Interviewer: What surface of the bacterial ribonuclease VapC does this nanobody cover?

Target: MITAVDSSVLLDVFLPDPDHGPASAAALRRCLAEGSLIACDVVWAEVAPRFPSEDLVRRAMGELGVAFVAQDEETALLAGSAWRAYRRAGGRRERLVPGFLVGAHARLRADRLLTRDRGFYRRWFRGLRLVEPTP

Starting nanobody: QVKLQQSGGGLVQPGGSLRLSCAASESITRYFMVGWYRQAPGNQRELVATILPKGIKLYADSVKGRFTISRDNAKNTVYLQMNNLEPGDTAVYYCNLFYSNRGLETKDYWGQGTQVTVSS

A model of the two together, with the target as the first chain:
């Protein structure tokens, strides 16, 4: 089983905040034990600036078992489709929100998405299985 | 500004062990990474080991299995246990606290350095 992971869960593990970290760490370990973990370009780009070097972000992601899996044409076009639906439903954002790329990538390249932000993905990516860290 | 006081180090024979300590003047739990770097003459400063807030430990490949990083949050201290030392481990070892606020504000704090010499 392939689990995509978003920045919310990864940052819970990396940040010096004790409140969400244990649940997110346990969820990552469980999802990895059930198969593999992946994260797309956007997620890597959101996490990387917290680290002092590229080598250290690679080592940290490697320690968690998170593989880099790039966007492609199909994921980009699906993200665009979801973005169109958002705008037609009255969405006020002027530029594509990165969550559409994350959701589309998970929908096409993974079996499920591990996230704390289920409301957004449930609304815009019907058929995407969601997993949330549990207390 | 946080102050770092290193201790330990010295001269040791190959195969020997040393333990380095770095005591901070404030809580180390507010830092994104706490750890150790080293610099041999003529080389750039390189990572040895570091700890993220949730206990993820990262090591340089050259020290994996021989060195162990740990911390005591109650004492605001980070440790490096160095076992099976080799001449290639000879360097000045620096304690580092790395602050990162969402990646937009970053700052390094360095200890004074501790010489480790492994003589053949």
């Amino acid at each position: 089983m392939i689990t995509a992971v978003d920045s919310s869960v990864l940052l819970d593990v990396f940040l010096p905040d004790p409140d969400h970290g244990p649940a997110s760490a346990a969820a990552l370990r469980r999802c990895l034990a059930e198969g593999s973990l992946i994260a797309c370009d956007v997620v890597w780009a959101e996490v990387a600036p917290r680290f002092p070097s590229e080598d250290l972000v690679r080592r940290a992601m490697g320690e968690l078992g998170v593989a880099f899996v790039a966007q492609d044409e199909e994921t980009a076009l699906l993200a665009g489709s979801a973005w169109r639906a958002y705008r037609r439903a009255g969405g006020r954002r002027e530029r594509l929100v990165p969550g559409f790329l994350v959701g589309a990538h998970a929908r096409l390249r993974a079996d499920r998405l591990l996230t704390r932000d289920r409301g957004f993905y449930r609304r815009w990516f019907r058929g995407l299985r969601l997993v949330e860290p549990t207390p | 500004q946080v102050k770092l006081q290193q201790s330990g180090g010295g001269l040791v024979q190959p195969g020997g062990s040393l333990r380095l300590s770095c005591a901070a003047s404030e809580s180390i739990t507010r830092y994104f990474m706490v750890g150790w770097y080293r610099q041999a003459p003529g080389n750039q400063r390189e990572l040895v080991a570091t700890i993220l807030p949730k206990g993820i430990k990262l090591y340089a490949d050259s020290v994996k299995g021989r060195f162990t990083i740990s911390r005591d949050n109650a004492k605001n201290t980070v440790y490096l246990q160095m076992n099976n030392l080799e001449p290639g481990d000879t360097a000045v070892y620096y304690c580092n606290l790395f602050y990162s606020n969402r990646g937009l504000e970053t700052k390094d704090y360095w200890g004074q350095g501790t010489q480790v010499t492994v003589s053949s």

Designer: A patch of helices and loops, where the target's hydrophobic Phe14, Phe51, Pro52 and Leu56 lie among charged Arg50, Arg59 and Glu63. Numbering is sequential along each chain, not by an antibody scheme. However believable, all structures and binding effects here are computed, not measured.

Interviewer: How does p.Leu52Val fare in CDR2?

Designer: The binder's Leu52 rests against target Phe14 and Phe51. The variant ranks lower than its parent, the best design so far, and has no reliable pose. Valine may be too short to reach those rings.

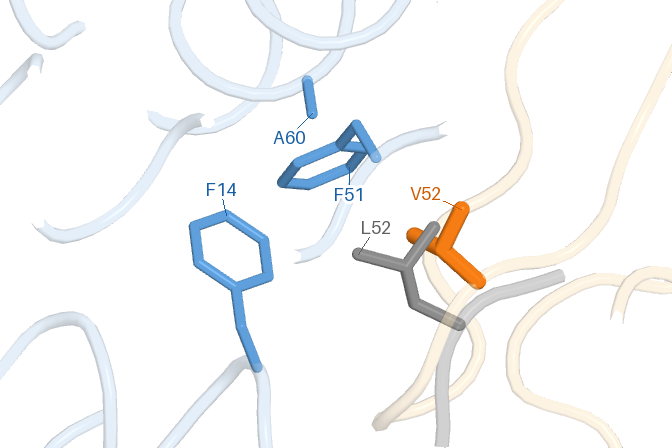
p.Leu52Val beside target Phe14, Phe51 and Ala60, with the old side chain gray, the new orange and target residues blue. Each close-up shows one of several predicted models, with close polar atoms joined by dashes; a bond that most other predictions lack is treated as absent in the text.

Interviewer: And p.Ser100Arg in CDR3?

Designer: The serine hydrogen-bonds to the backbone of target Arg50. Arginine is predicted to be severely damaging. No dependable pose emerges, but a long, positive side chain could be repelled by that target arginine.

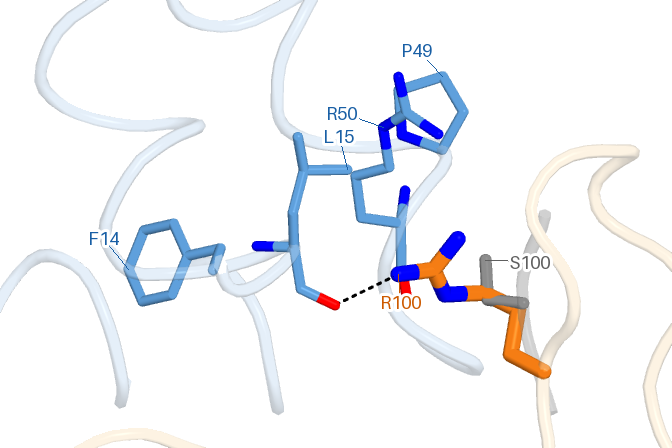
p.Ser100Arg with target Phe14, Leu15, Pro49 and Arg50.

Interviewer: What about p.Phe98Leu, also in CDR3?

Designer: The ring lies against target Phe51 and Pro52. Leucine underperforms in silico. It keeps only the proline contact, and binder Ser100 loses its hydrogen bond, suggesting the ring helps position the loop.

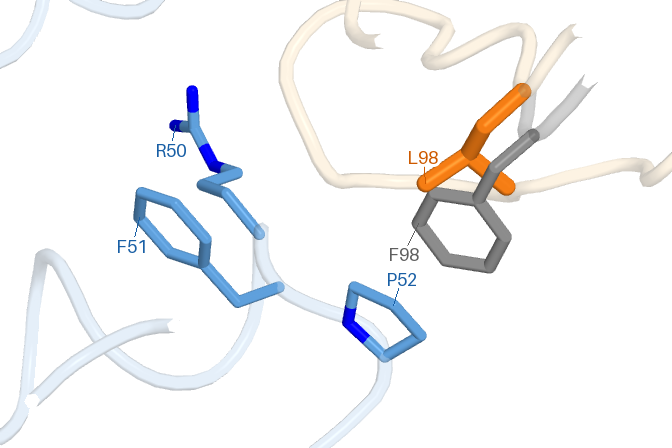
p.Phe98Leu with target Arg50, Phe51 and Pro52.

Interviewer: What does p.Tyr59Lys do?

Designer: This CDR2 tyrosine makes a backbone hydrogen bond to target Arg59. Lysine is predicted to impair binding, and the pose becomes uncertain. Perhaps the ring holds that backbone in place.

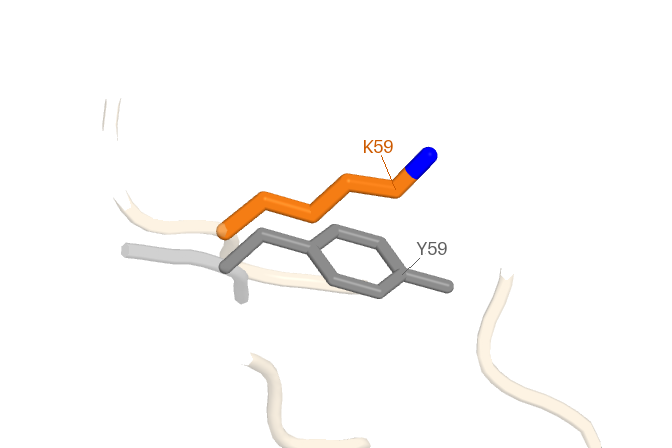
p.Tyr59Lys, with no target residue near enough to draw.

Interviewer: And p.Arg30Tyr in CDR1?

Designer: The arginine has no consistent target contact. The variant ranks lower. Tyrosine reaches target Pro16 and other contacts appear, but binder Phe32 leaves target Phe14, Arg50 and Phe51, probably a poor exchange.

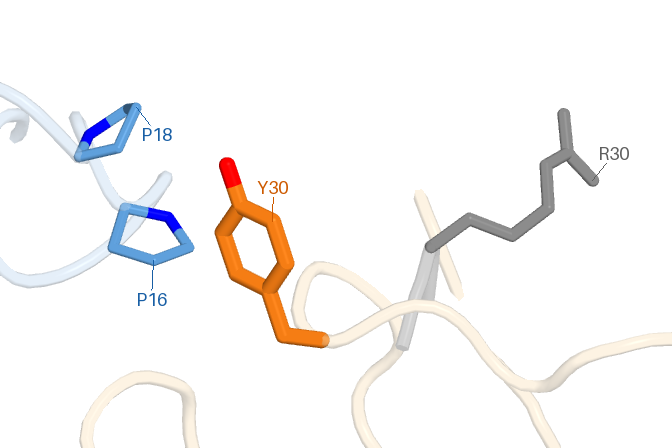
p.Arg30Tyr with target Pro16 and Pro18, the old binder superimposed on the new pose.

Interviewer: What happens with p.Thr50Ser?

Designer: This CDR2 threonine grazes target Leu56. Serine is predicted to be tolerated but is not kept. The contact fades, while binder Lys64 gains a salt bridge to target Glu63. The methyl group seems dispensable.

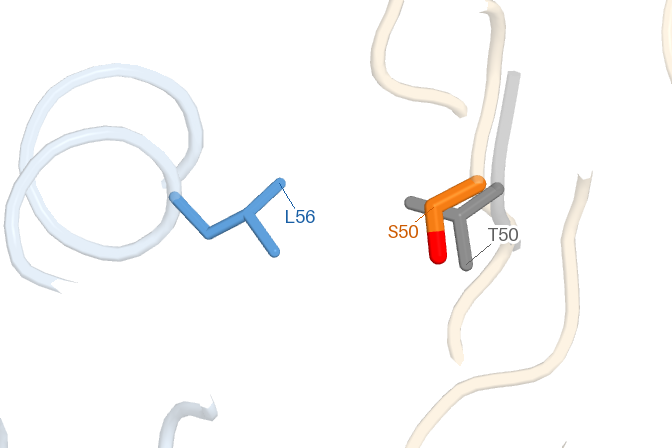
p.Thr50Ser with target Leu56.

Interviewer: And p.Tyr31Leu?

Designer: This CDR1 tyrosine makes no lasting contact with VapC. Leucine ranks far lower, without a trustworthy pose. The contacts don't explain this; the ring might support the loop's shape.

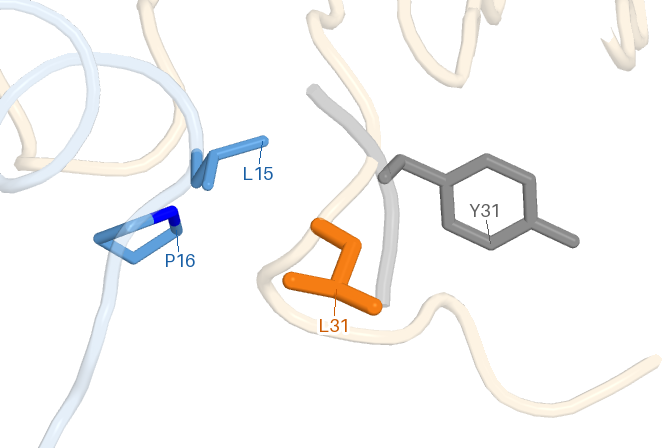
p.Tyr31Leu with target Leu15 and Pro16.

Interviewer: Next door, what about p.Phe32Val?

Designer: The phenylalanine nestles against target Phe14, Arg50 and Phe51. Valine is predicted to impair binding greatly, and the binder cannot be placed with confidence. A short, branched side chain probably leaves this space underfilled.

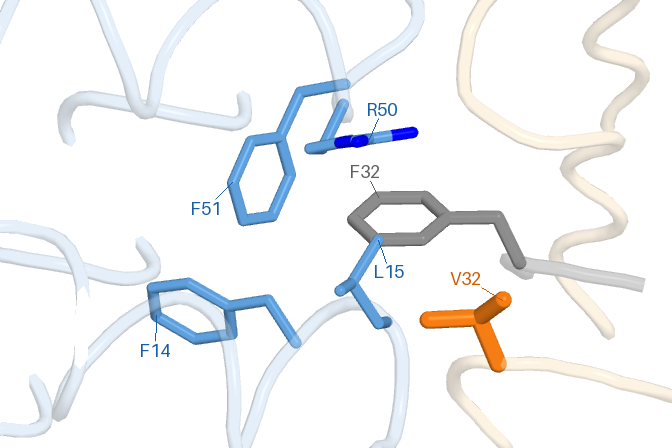
p.Phe32Val with target Phe14, Leu15, Arg50 and Phe51.

Interviewer: How does p.Leu58Trp do?

Designer: This CDR2 leucine lies along target Arg59, Ala60 and Glu63. The variant underperforms badly in silico, with no reliable pose. Tryptophan may be too bulky against that helix.

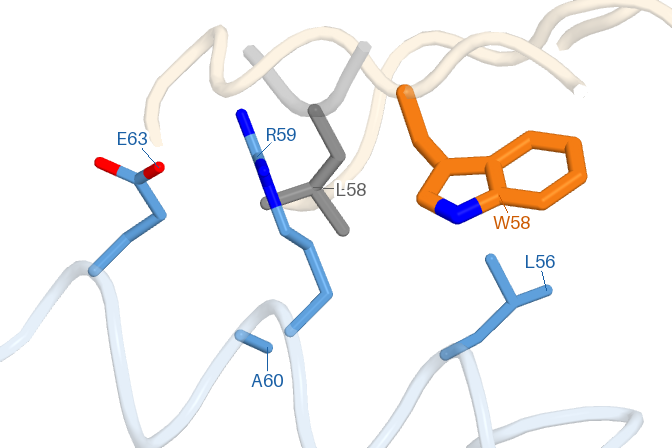
p.Leu58Trp with target Leu56, Arg59, Ala60 and Glu63.

Interviewer: And p.Phe98Tyr?

Designer: In the parent, still the starting design, the ring touches target Phe51 and Pro52. Tyrosine is predicted to improve binding, and this variant becomes the parent. Both contacts remain, and a hydrogen bond forms to the backbone of target Arg50, presumably through the added hydroxyl.

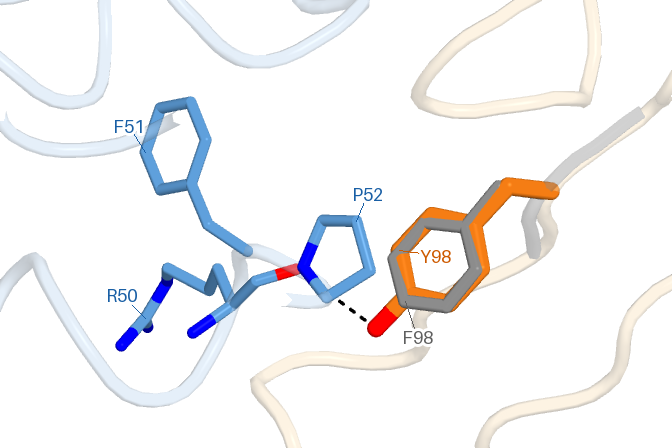
p.Phe98Tyr with target Arg50, Phe51 and Pro52.

Interviewer: What about p.Pro53Val in CDR2?

Designer: The proline meets target Leu15 and Pro16. The variant ranks level with the parent, which stays. Valine keeps only the latter contact, but binder Lys54 settles against target Phe14, Leu15 and Pro16, possibly compensating.

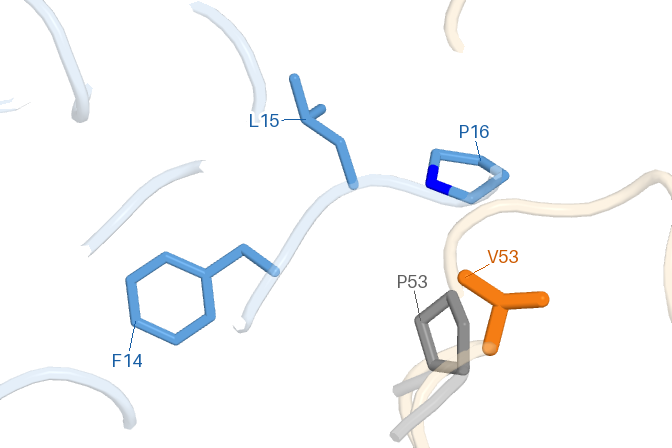
p.Pro53Val with target Phe14, Leu15 and Pro16.

Interviewer: And p.Leu104Gly in CDR3?

Designer: The leucine has no stable target contact. This variant far outperforms the parent in silico and replaces it. Glycine only brushes target Arg50, but binder Tyr98 and Ser100 now press against that arginine. Binder Pro53 gains target Phe14, while binder Lys54 loses a hydrogen bond to target Leu15's backbone. Less bulk or more flexibility may let CDR3 sit closer.

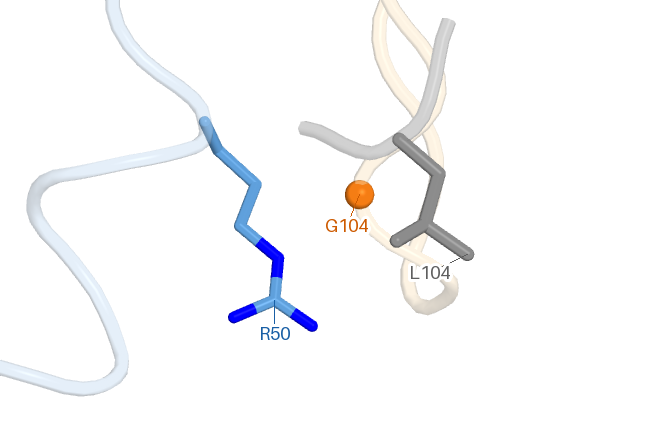
p.Leu104Gly with target Arg50.

Interviewer: What does p.Leu52Ile do?

Designer: The leucine still touches target Phe14 and Phe51. Isoleucine ranks lower. It meets target Ala60 instead, and neighboring CDR2 residues lose contacts. Like valine, it branches next to the backbone, a shape that seems to fit poorly.

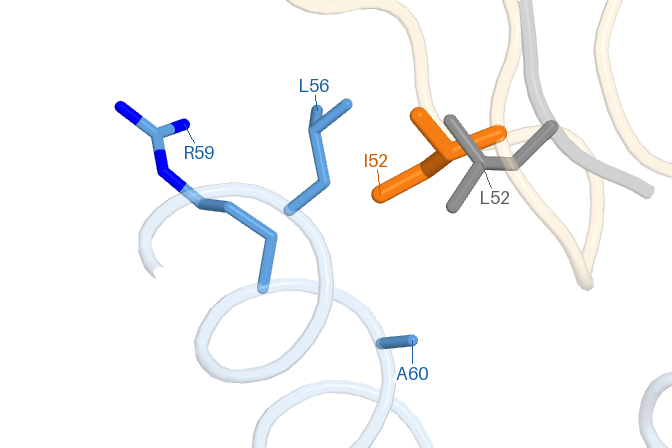
p.Leu52Ile with target Leu56, Arg59 and Ala60, the old binder superimposed on the new pose.

Interviewer: How about p.Phe32Met?

Designer: In this parent, the ring contacts target Phe14, Leu15, Arg50 and Phe51. Methionine is predicted to be advantageous and is carried forward. It keeps all but Leu15, and binder Lys54 gains target Ala25. A long, flexible side chain may adapt better than a ring while reaching further than valine.

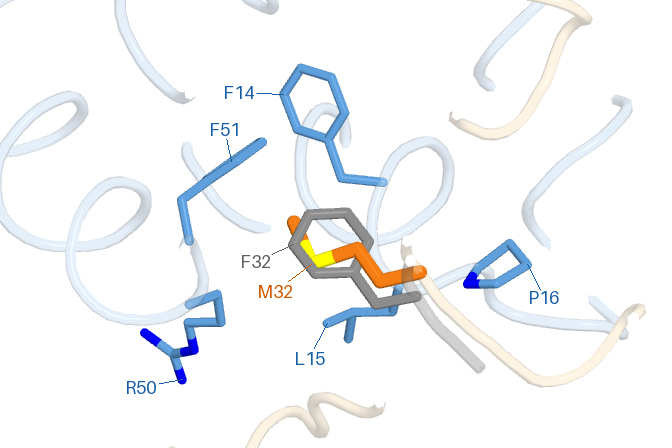
p.Phe32Met with target Phe14, Leu15, Pro16, Arg50 and Phe51.

Interviewer: And p.Leu52Asp?

Designer: The leucine's partners remain target Phe14 and Phe51. Aspartate is predicted to be damaging. It holds no steady contact, and binder Pro53, Lys54 and Ile56 lose some packing. Burying a charge beside those rings is probably costly.

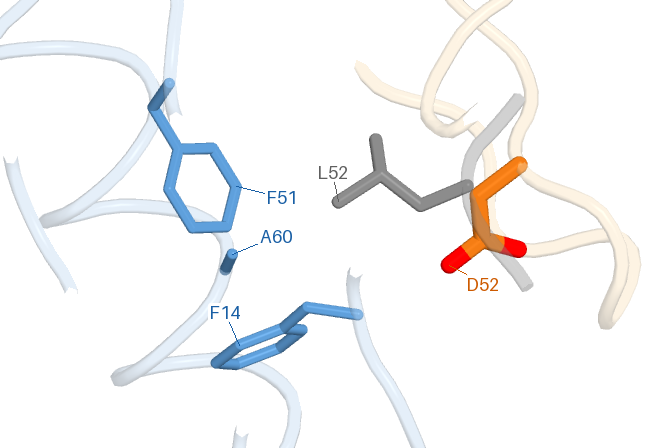
p.Leu52Asp with target Phe14, Phe51 and Ala60.

Interviewer: What happens with p.Leu58Phe?

Designer: The leucine now rests on target Arg59 and Glu63. The variant performs about equally in silico, so the parent stays. Phenylalanine moves to target Leu56, and CDR2 gains contacts on that helix while losing others, with target Phe14, Pro16 and Ala25. These shifts may cancel.

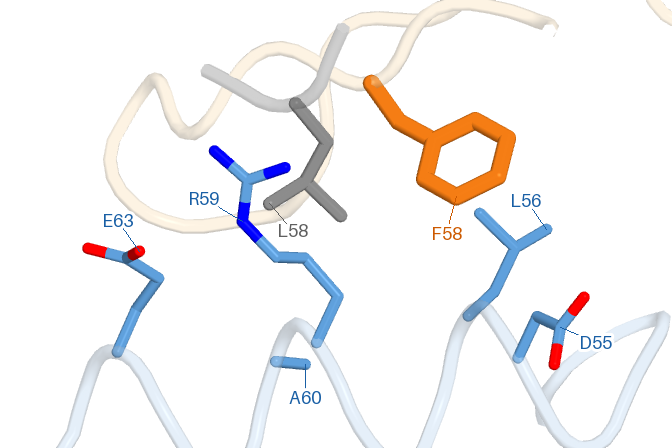
p.Leu58Phe with target Leu56, Arg59, Ala60 and Glu63.

Interviewer: What about p.Leu52Glu?

Designer: Again the leucine starts against target Phe14 and Phe51. Glutamate underperforms in silico. It merely skims target Ala60, and its neighbors lose the same packing as with aspartate. Extra length apparently cannot offset the charge.

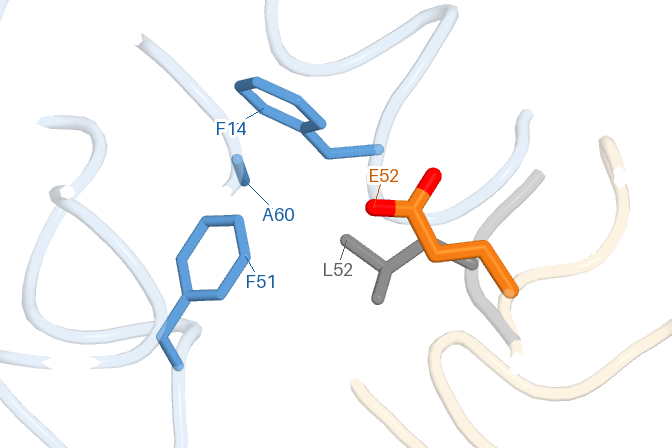
p.Leu52Glu with target Phe14, Phe51 and Ala60.

Interviewer: And p.Ser100Met?

Designer: The serine touches target Arg50 and hydrogen-bonds to its backbone. Methionine is predicted to be tolerated but is not adopted. It loses the bond while contacting target Leu15 and Arg50. Binder Arg102 gains a hydrogen bond to target Ser8's backbone, and binder Tyr98 leaves target Phe51. Gains plausibly balance losses.

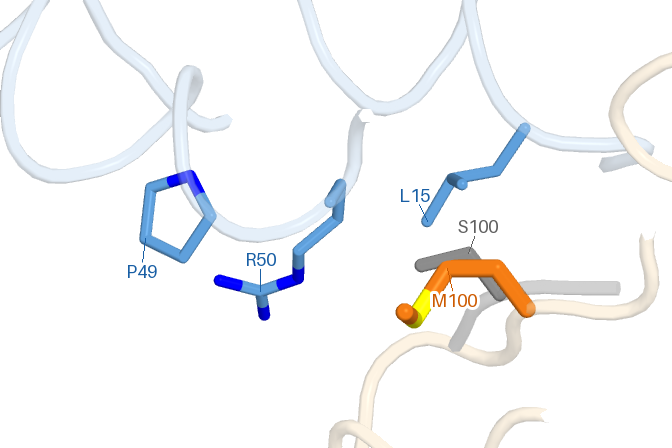
p.Ser100Met with target Leu15, Pro49 and Arg50.

Interviewer: Which design ranks highest overall?

Designer: The one combining p.Phe98Tyr, p.Leu104Gly and p.Phe32Met. It ranks far higher than the start, with a confidently predicted interface.

Final nanobody: QVKLQQSGGGLVQPGGSLRLSCAASESITRYMMVGWYRQAPGNQRELVATILPKGIKLYADSVKGRFTISRDNAKNTVYLQMNNLEPGDTAVYYCNLYYSNRGGETKDYWGQGTQVTVSS

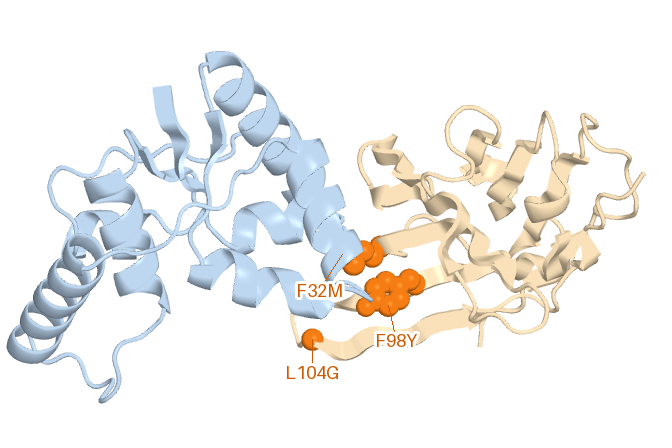
The final complex, with VapC pale blue, the nanobody pale orange and side chains that differ from the start as orange spheres.

Interviewer: What does this target want from a binder?

Designer: The predictions favor well-shaped hydrophobic side chains over target Phe14 and Phe51: methionine at binder position 32 and leucine at 52. Around target Arg50, they favor a close-fitting CDR3, with tyrosine at 98 for packing and a hydrogen bond, glycine at 104, and uncharged serine or methionine at 100. Along the helix bearing target Arg59, leucine or phenylalanine suits binder position 58.

They also favor keeping binder Arg30, Tyr31 and Tyr59, though each faces only one alternative. They disfavor acidic or beta-branched residues at binder position 52, valine at 32, leucine at 98, tryptophan at 58 and arginine at 100.